The target is an OmpR/PhoB-type domain-containing protein from the Microgenomates group, possibly a single domain of it. The site combines its N-terminal strand with the face of a neighbouring helix.

Target sequence: MIVERGGKQISLTKTEFDLLHFLMKNSGRVMTRETILNKIWLYSPDIESRVVDVYVGYLRKKIDKGRNNKLIQSIRGFGYTIREEKRAAVAAK

Starting binder, a nanobody (VHH): QVQLQESGGGLVQAGGSLRLSCAASGSISSSNYMTWYRQAPGKQREWVATMYVGGIAMYASSVEGRFTLSRDNAKNTVYLQMNSLKPEDTAVYYCNLKVGGREYWGQGTQVTVSS

A model of the two together, with the target as the first chain:
């Protein structure tokens, strides 16, 4: 599955694609690690929530690394969000 | 109230190109995403591509490398550039907008690719 950012093509695995899609659909909302785990991994009892952090790391490496405008933001103690909506509100200043 | 208008469909020979437009009227918050779907006669409606915030575009594998999304924020318009068209791309193309939990559909535009 192919994703573009700024006209550049980026190849994602199925899991990375589903994770990015989920975060983008919910841009501006904080998705907890547990919510992400349940949505993407169907809450398998053998999978710890740390797997969410690992895959977010993979996504950041592919879509945010080397860019000034980071899309994926960590909310310490909670989870992850897409920042674009928050930056637009702050930039109105 | 948001209204969507697709345009740019038509008849084209295989290998040709078309550019579809989906223009949204009305005031739209920045937290939105636009999706193109298509439906050929006798088939289920199929996801084609979605334009998200931050310039993120996602494509179905069936159109990878041939179709490109772009957006003109000043006109609230998303474009689908369709290159290297094939007869199997023949369908009615629908624009869909999701914003703030609401969903809007255009009326569709016919794309016909002759061999």
């Amino acid at each position: 599955m192919i994703v573009e950012r700024g006209g550049k093509q980026i190849s994602l695995t199925k899991t990375e694609f589903d994770l990015l899609h989920f975060l983008m659909k919910n841009s501006g909302r904080v998705m907890t690690r547990e919510t992400i785990l349940n949505k993407i991994w169907l809450y398998s009892p053998d999978i710890e929530s740390r797997v969410v952090d690992v895959y977010v790391g993979y996504l950041r490496k592919k879509i945010d690394k080397g860019r000034n405008n980071k899309l994926i933001q960590s909310i310490r103690g909670f989870g992850y969000t897409i920042r674009e909506e928050k930056r637009a509100a702050v930039a109105a200043k | 109230q948001v209204q969507l208008q697709e345009s740019g469909g038509g008849l084209v020979q295989a290998g040709g190109s078309l550019r579809l437009s989906c223009a949204a009227s009305g005031s739209i918050s920045s937290s939105n995403y636009m999706t193109w779907y298509r439906q050929a006669p006798g088939k289920q409606r199929e996801w084609v591509a979605t334009m998200y915030v931050g310039g993120i575009a996602m494509y179905a594998s069936s159109v990878e490398g041939r179709f490109t999304l772009s957006r003109d924020n000043a006109k609230n318009t998303v474009y689908l550039q369709m290159n290297s068209l094939k007869p199997e791309d023949t369908a009615v193309y629908y624009c869909n907008l999701k914003v703030g939990g609401r969903e809007y559909w255009g009326q569709g535009t016919q794309v016909t690719v002759s061999s």

Numbering is sequential along each chain and follows no antibody scheme. Every structure and binding outcome described here is computed rather than measured.

Initially, the binder's CDR2 loop lies along the target strand, where the A57 backbone and Y59 hydrogen-bond to target E4. Binder M58 rests against target V3, F17, L20 and H21, while binder Y52 hydrogen-bonds to H21 and covers M24 and K25 on the target helix. Binder I56 meets target R5, M24 and L71. Binder Y33, W47, V53 and E64 touch target K25, F17, E84 and I2, respectively.

Each round edits the incumbent, the best binder so far.

## Round 1: M58I

The CDR2 edit M58I leaves predicted affinity about the same. The branched isoleucine keeps target V3 and F17 but trades L20 and H21 for M1. New packing by binder W47 and Y52 may offset the loss. The starting design remains the incumbent.

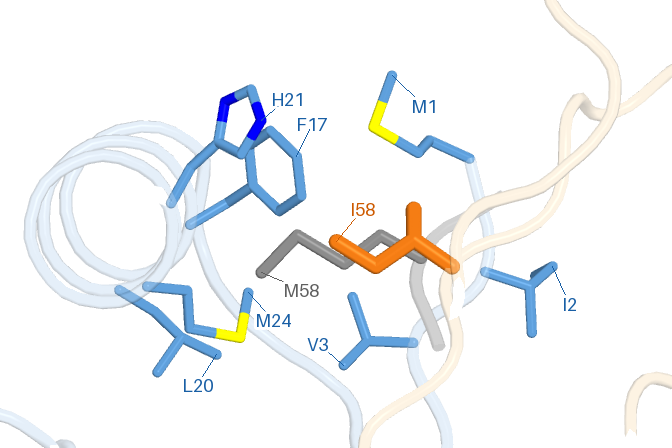
M58I, with the old side chain in gray, the new in orange, and target residues including V3, F17, L20 and H21 in blue. The close-ups each come from a single predicted structure, whose polar contacts are dashed; some don't hold up in repeat predictions, and the text doesn't count them.

## Round 2: M58W

M58W is predicted to destabilize the complex. Tryptophan retains target V3, F17 and H21 but misses L20, and binder Y52 loses target K25. The rigid ring probably fits less well between strand and helix than flexible methionine.

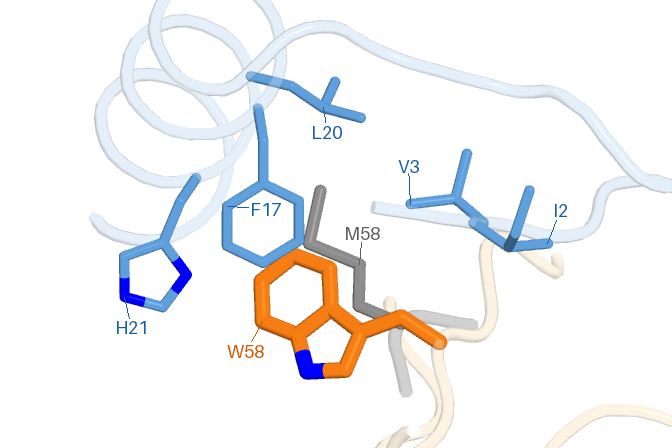
M58W beside target V3, F17, L20 and H21.

## Round 3: Y52N and G54S

With Y52N and G54S in CDR2, predicted affinity falls sharply. The binder cannot be placed reliably, so its new contacts are unknown. Removing the ring from target M24 and K25 could be responsible, as could replacing a glycine that only grazes the target but may shape the loop.

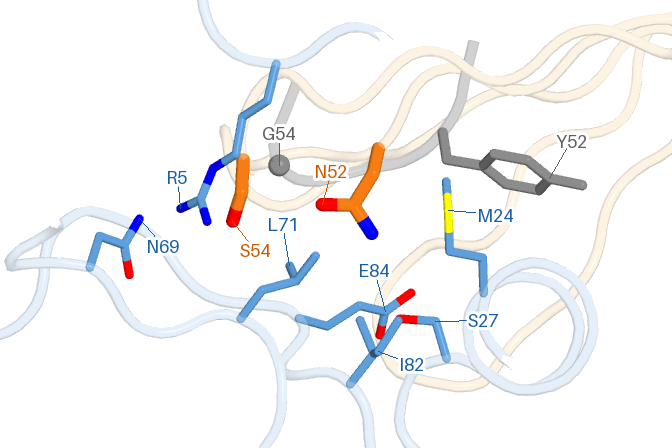
Y52N and G54S with target R5, M24, L71 and E84.

## Round 4: Y52H and Y59L

Combining Y52H and Y59L in CDR2 is predicted to destabilize the complex severely. Again no dependable binding geometry emerges. Histidine offers the target helix a smaller, more polar ring, and leucine's side chain cannot hydrogen-bond to target E4, but the two effects cannot be separated.

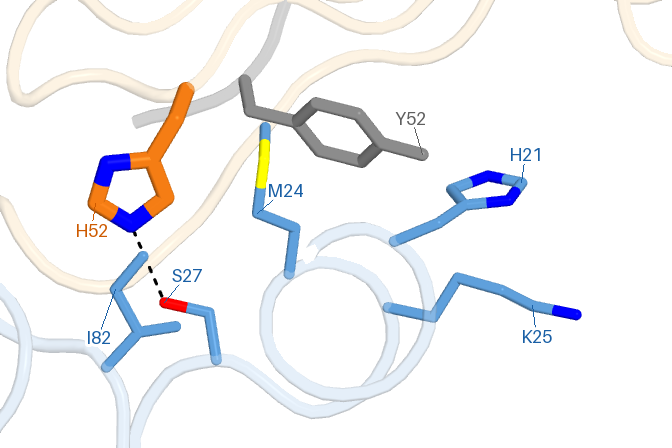
Y52H near target H21, M24 and K25.

## Round 5: Y33H and Y59N

Y33H in CDR1, together with Y59N, makes little difference to predicted affinity. Histidine keeps the packing on target K25 and adds a hydrogen bond to its backbone, whereas asparagine gives up tyrosine's hold on target E4. A gain and a loss may cancel. Neither edit is kept.

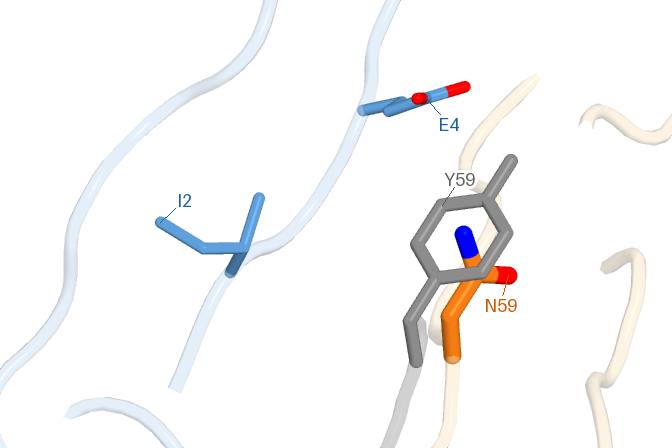
Y59N beside target I2 and E4.

## Round 6: M58L

Predicted affinity falls steeply with M58L, and the model finds no trustworthy placement. Leucine is hydrophobic and close to methionine in size, which suggests that shape matters in the patch around target V3, F17, L20 and H21.

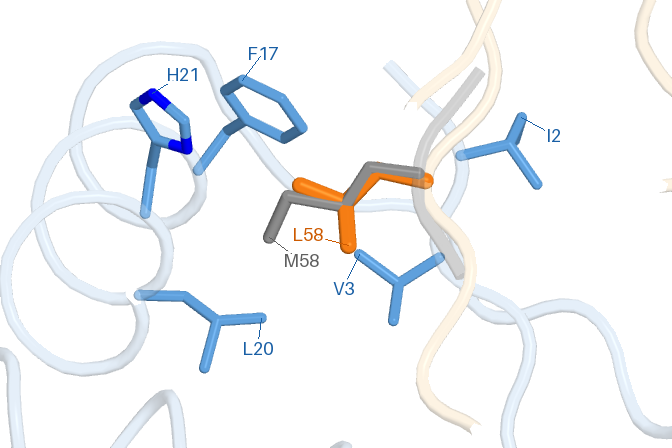
M58L with target V3, F17, L20 and H21.

## Round 7: Y52F and I56V

The CDR2 edits Y52F and I56V are predicted to stabilize the complex, and both enter the incumbent. Phenylalanine replaces the hydrogen bond to target H21 with packing and still covers M24 and K25. The smaller valine keeps target R5 and M24 but releases L71.

Elsewhere, binder Y33 and E64 gain hydrogen bonds to the backbones of target K25 and I2, respectively, while binder V53 leaves target E84. The trimmed side chains may let the binder settle better, although neither edit can be credited alone.

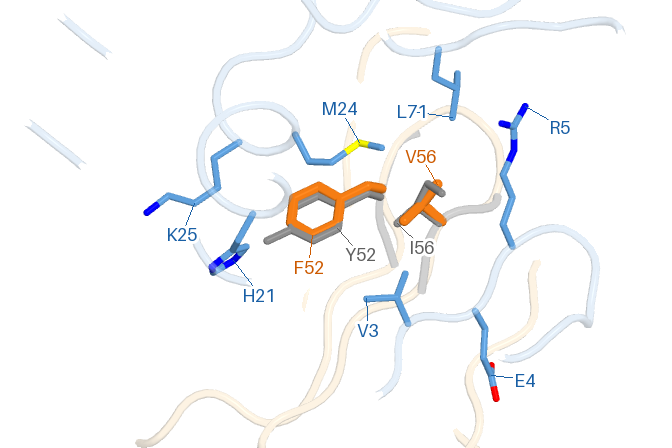
Y52F and I56V with target R5, H21, M24, K25 and L71.

## Round 8: Y33L and Y59H

When Y33L is paired with Y59H, predicted affinity falls. Leucine touches target M24 and K25 but loses the hydrogen bond to the K25 backbone, and histidine only brushes target E4. Binder F52 also moves from target H21 and K25 to L71, I82 and R83. Both the lost hydrogen bonds and the displaced ring may contribute.

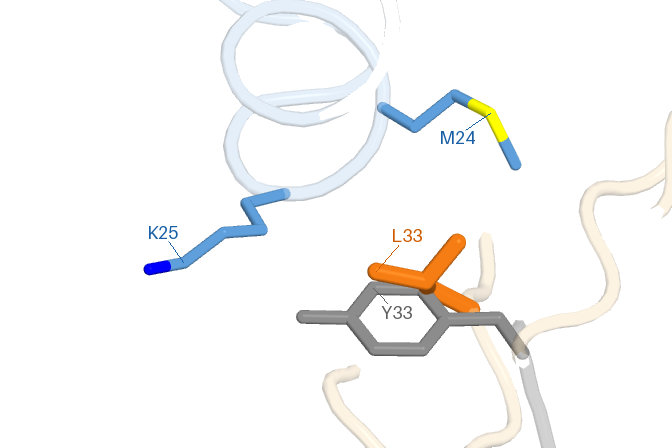
Y33L beside target M24 and K25.

## Round 9: S31G

S31G in CDR1 has essentially no effect on predicted affinity and is not retained. Serine only skims target E84 and glycine makes no persistent contact, consistent with a peripheral position.

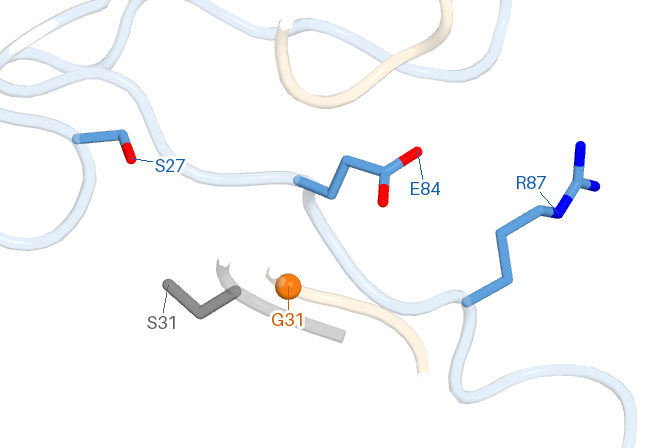
S31G with target S27, E84 and R87.

## Round 10: G55D

Predicted affinity rises with the CDR2 edit G55D, which joins the incumbent. Glycine lies loosely beside target E4, R5 and G6, whereas aspartate forms a backbone-to-backbone hydrogen bond with G6. Its side chain may act indirectly, favoring a loop shape that extends the pairing along the target strand. The gain comes even though binder Y33 and E64 lose the hydrogen bonds acquired in round 7.

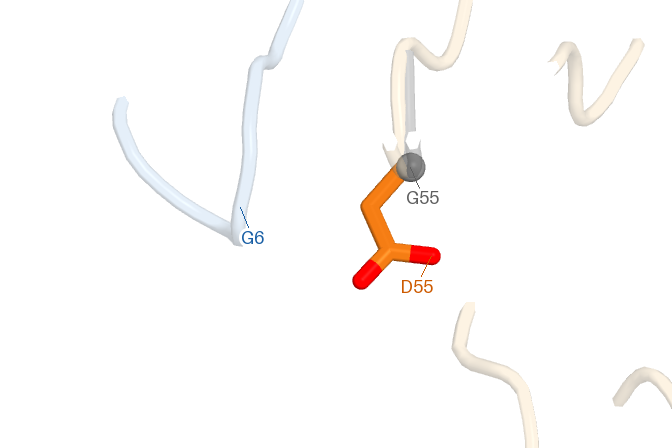
G55D next to target G6.

## Round 11: M58I

On the updated incumbent, M58I is predicted to destabilize the complex. Isoleucine holds target V3, F17 and H21 but falls short of L20. The additional contacts of round 1 do not appear, which may explain why a previously neutral edit now carries a cost.

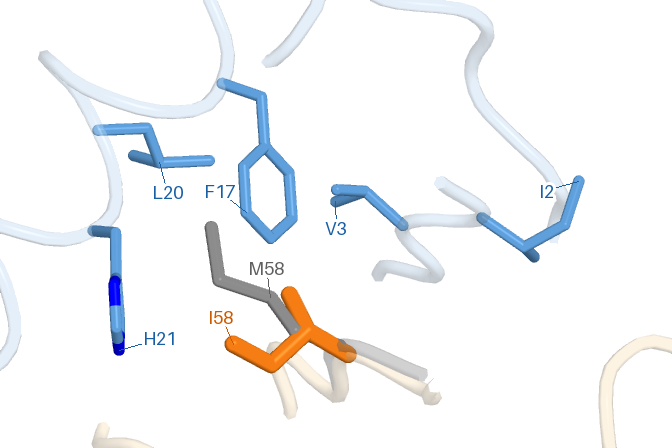
M58I among target V3, F17, L20 and H21.

## Round 12: S31L and V53I

Predicted affinity holds steady with S31L in CDR1 and V53I in CDR2. Leucine finds no lasting partner, while isoleucine packs against target I82 and E84, where valine makes little contact. Binder W47 and E64 also gain contacts, yet these additions bring no evident benefit, and the incumbent stands.

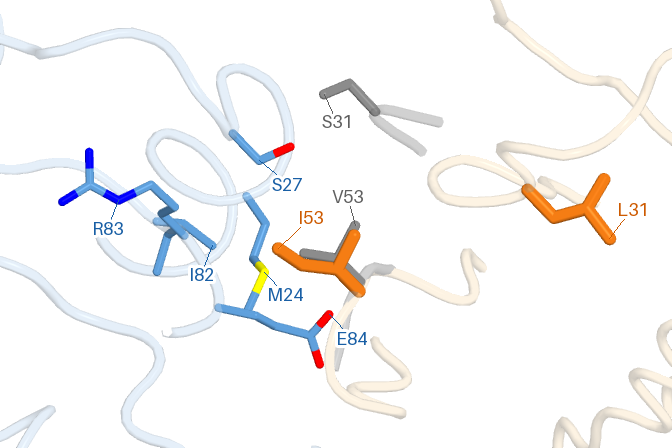
S31L and V53I with target M24, S27, I82 and E84.

## Round 13: M34W and V99N

M34W in CDR1 and V99N in CDR3 together lower predicted affinity. Neither position engages the target consistently before or after, so the contacts do not explain the result.

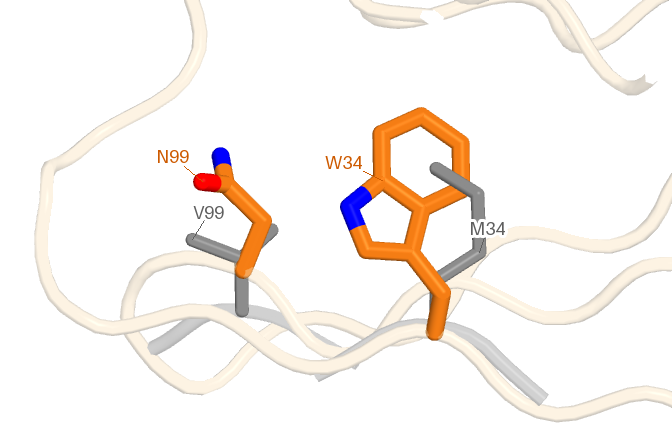
M34W and V99N, with no target residue close enough to draw.

## Round 14: D55E and V56F

The CDR2 pair D55E and V56F is predicted to destabilize the complex strongly. Glutamate keeps the backbone bond to target G6 and adds a salt bridge to R5. Phenylalanine spreads beyond valine's contacts onto target V3, E4, L20 and L71. However, the binder shifts: its F52 loses target H21 and K25, and its Y33 also leaves K25. The added bulk appears to unseat the helix contacts.

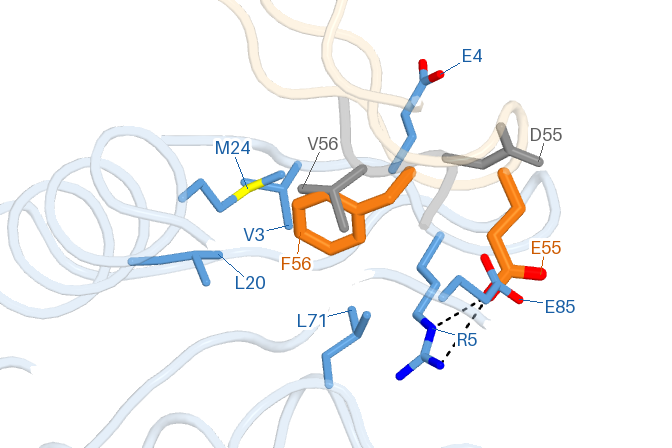
D55E and V56F with target V3, E4, R5, L20, M24 and L71.

## Round 15: D55E

With D55E alone, predicted affinity falls. The longer side chain forms salt bridges with target R5 and R67, and the backbone bond to G6 persists. Yet the binder shifts again, taking its F52 off target H21 and K25, a loss that seems to outweigh the charge pairing. The milder decline than in round 14 suggests that V56F adds its own penalty there.

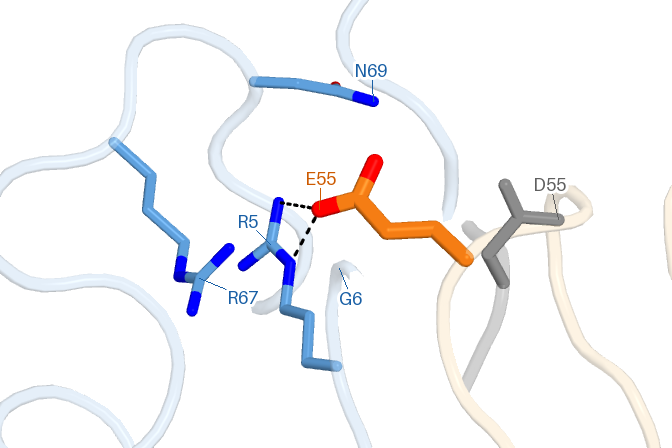
D55E near target R5, G6, R67 and N69.

## Round 16: M58W

Applied to the current incumbent, M58W causes a large fall in predicted affinity. Tryptophan exchanges target L20 for M24, while binder F52 slides from target H21 and K25 to S27 and I82. As in round 2, bulk at binder position 58 seems to disturb the ring at 52.

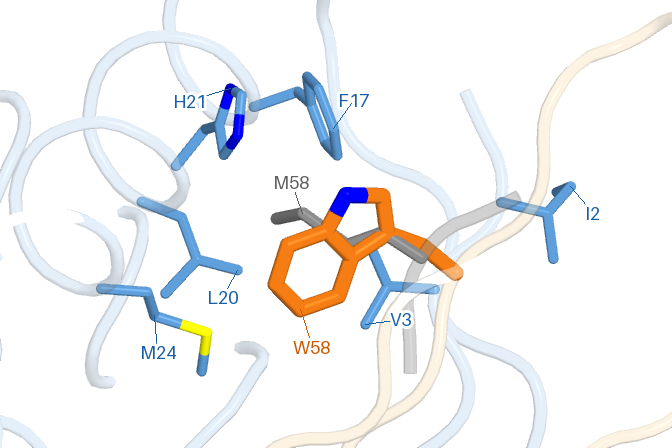
M58W with target V3, F17, L20, H21 and M24.

## Final design and target preferences

The best design is the incumbent from round 10, carrying Y52F, G55D and I56V. Its predicted affinity is far above that of the starting nanobody, and its interface is modelled with moderate confidence.

Final sequence: QVQLQESGGGLVQAGGSLRLSCAASGSISSSNYMTWYRQAPGKQREWVATMFVGDVAMYASSVEGRFTLSRDNAKNTVYLQMNSLKPEDTAVYYCNLKVGGREYWGQGTQVTVSS

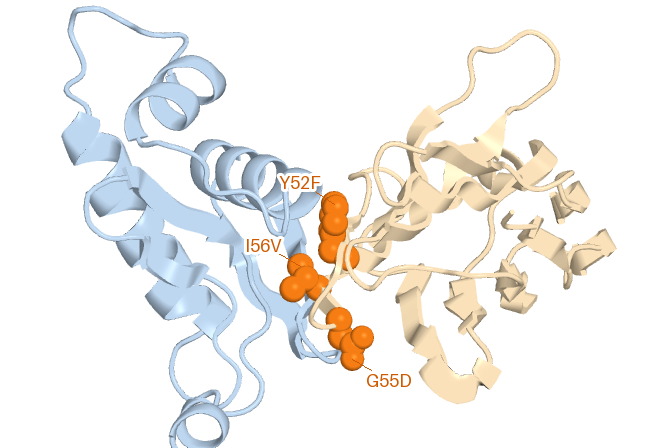
The final complex, with the target in pale blue, the binder in pale orange and the side chains that differ from the start as orange spheres.

The predictions favor a CDR2 that pairs with the target strand while staying seated on the helix. Along the strand, binder D55 and A57 make backbone hydrogen bonds to target G6 and E4, and aspartate is preferred at 55 over glycine or glutamate. Binder position 58 is best served by long, flexible methionine, the only residue tried there that is seen to reach target L20. Phenylalanine at 52, lying across target H21, M24 and K25, and compact valine at 56 are favored as a pair. Binder Y33 and Y59 support the edges at target K25 and E4, though one joint replacement is tolerated.

The predictions argue against leucine, isoleucine or tryptophan at binder position 58 and, on the evidence of paired edits, against smaller polar residues at 52 or a large ring at 56. Extra packing and salt bridges are best avoided when they draw binder F52 away from target H21 and K25.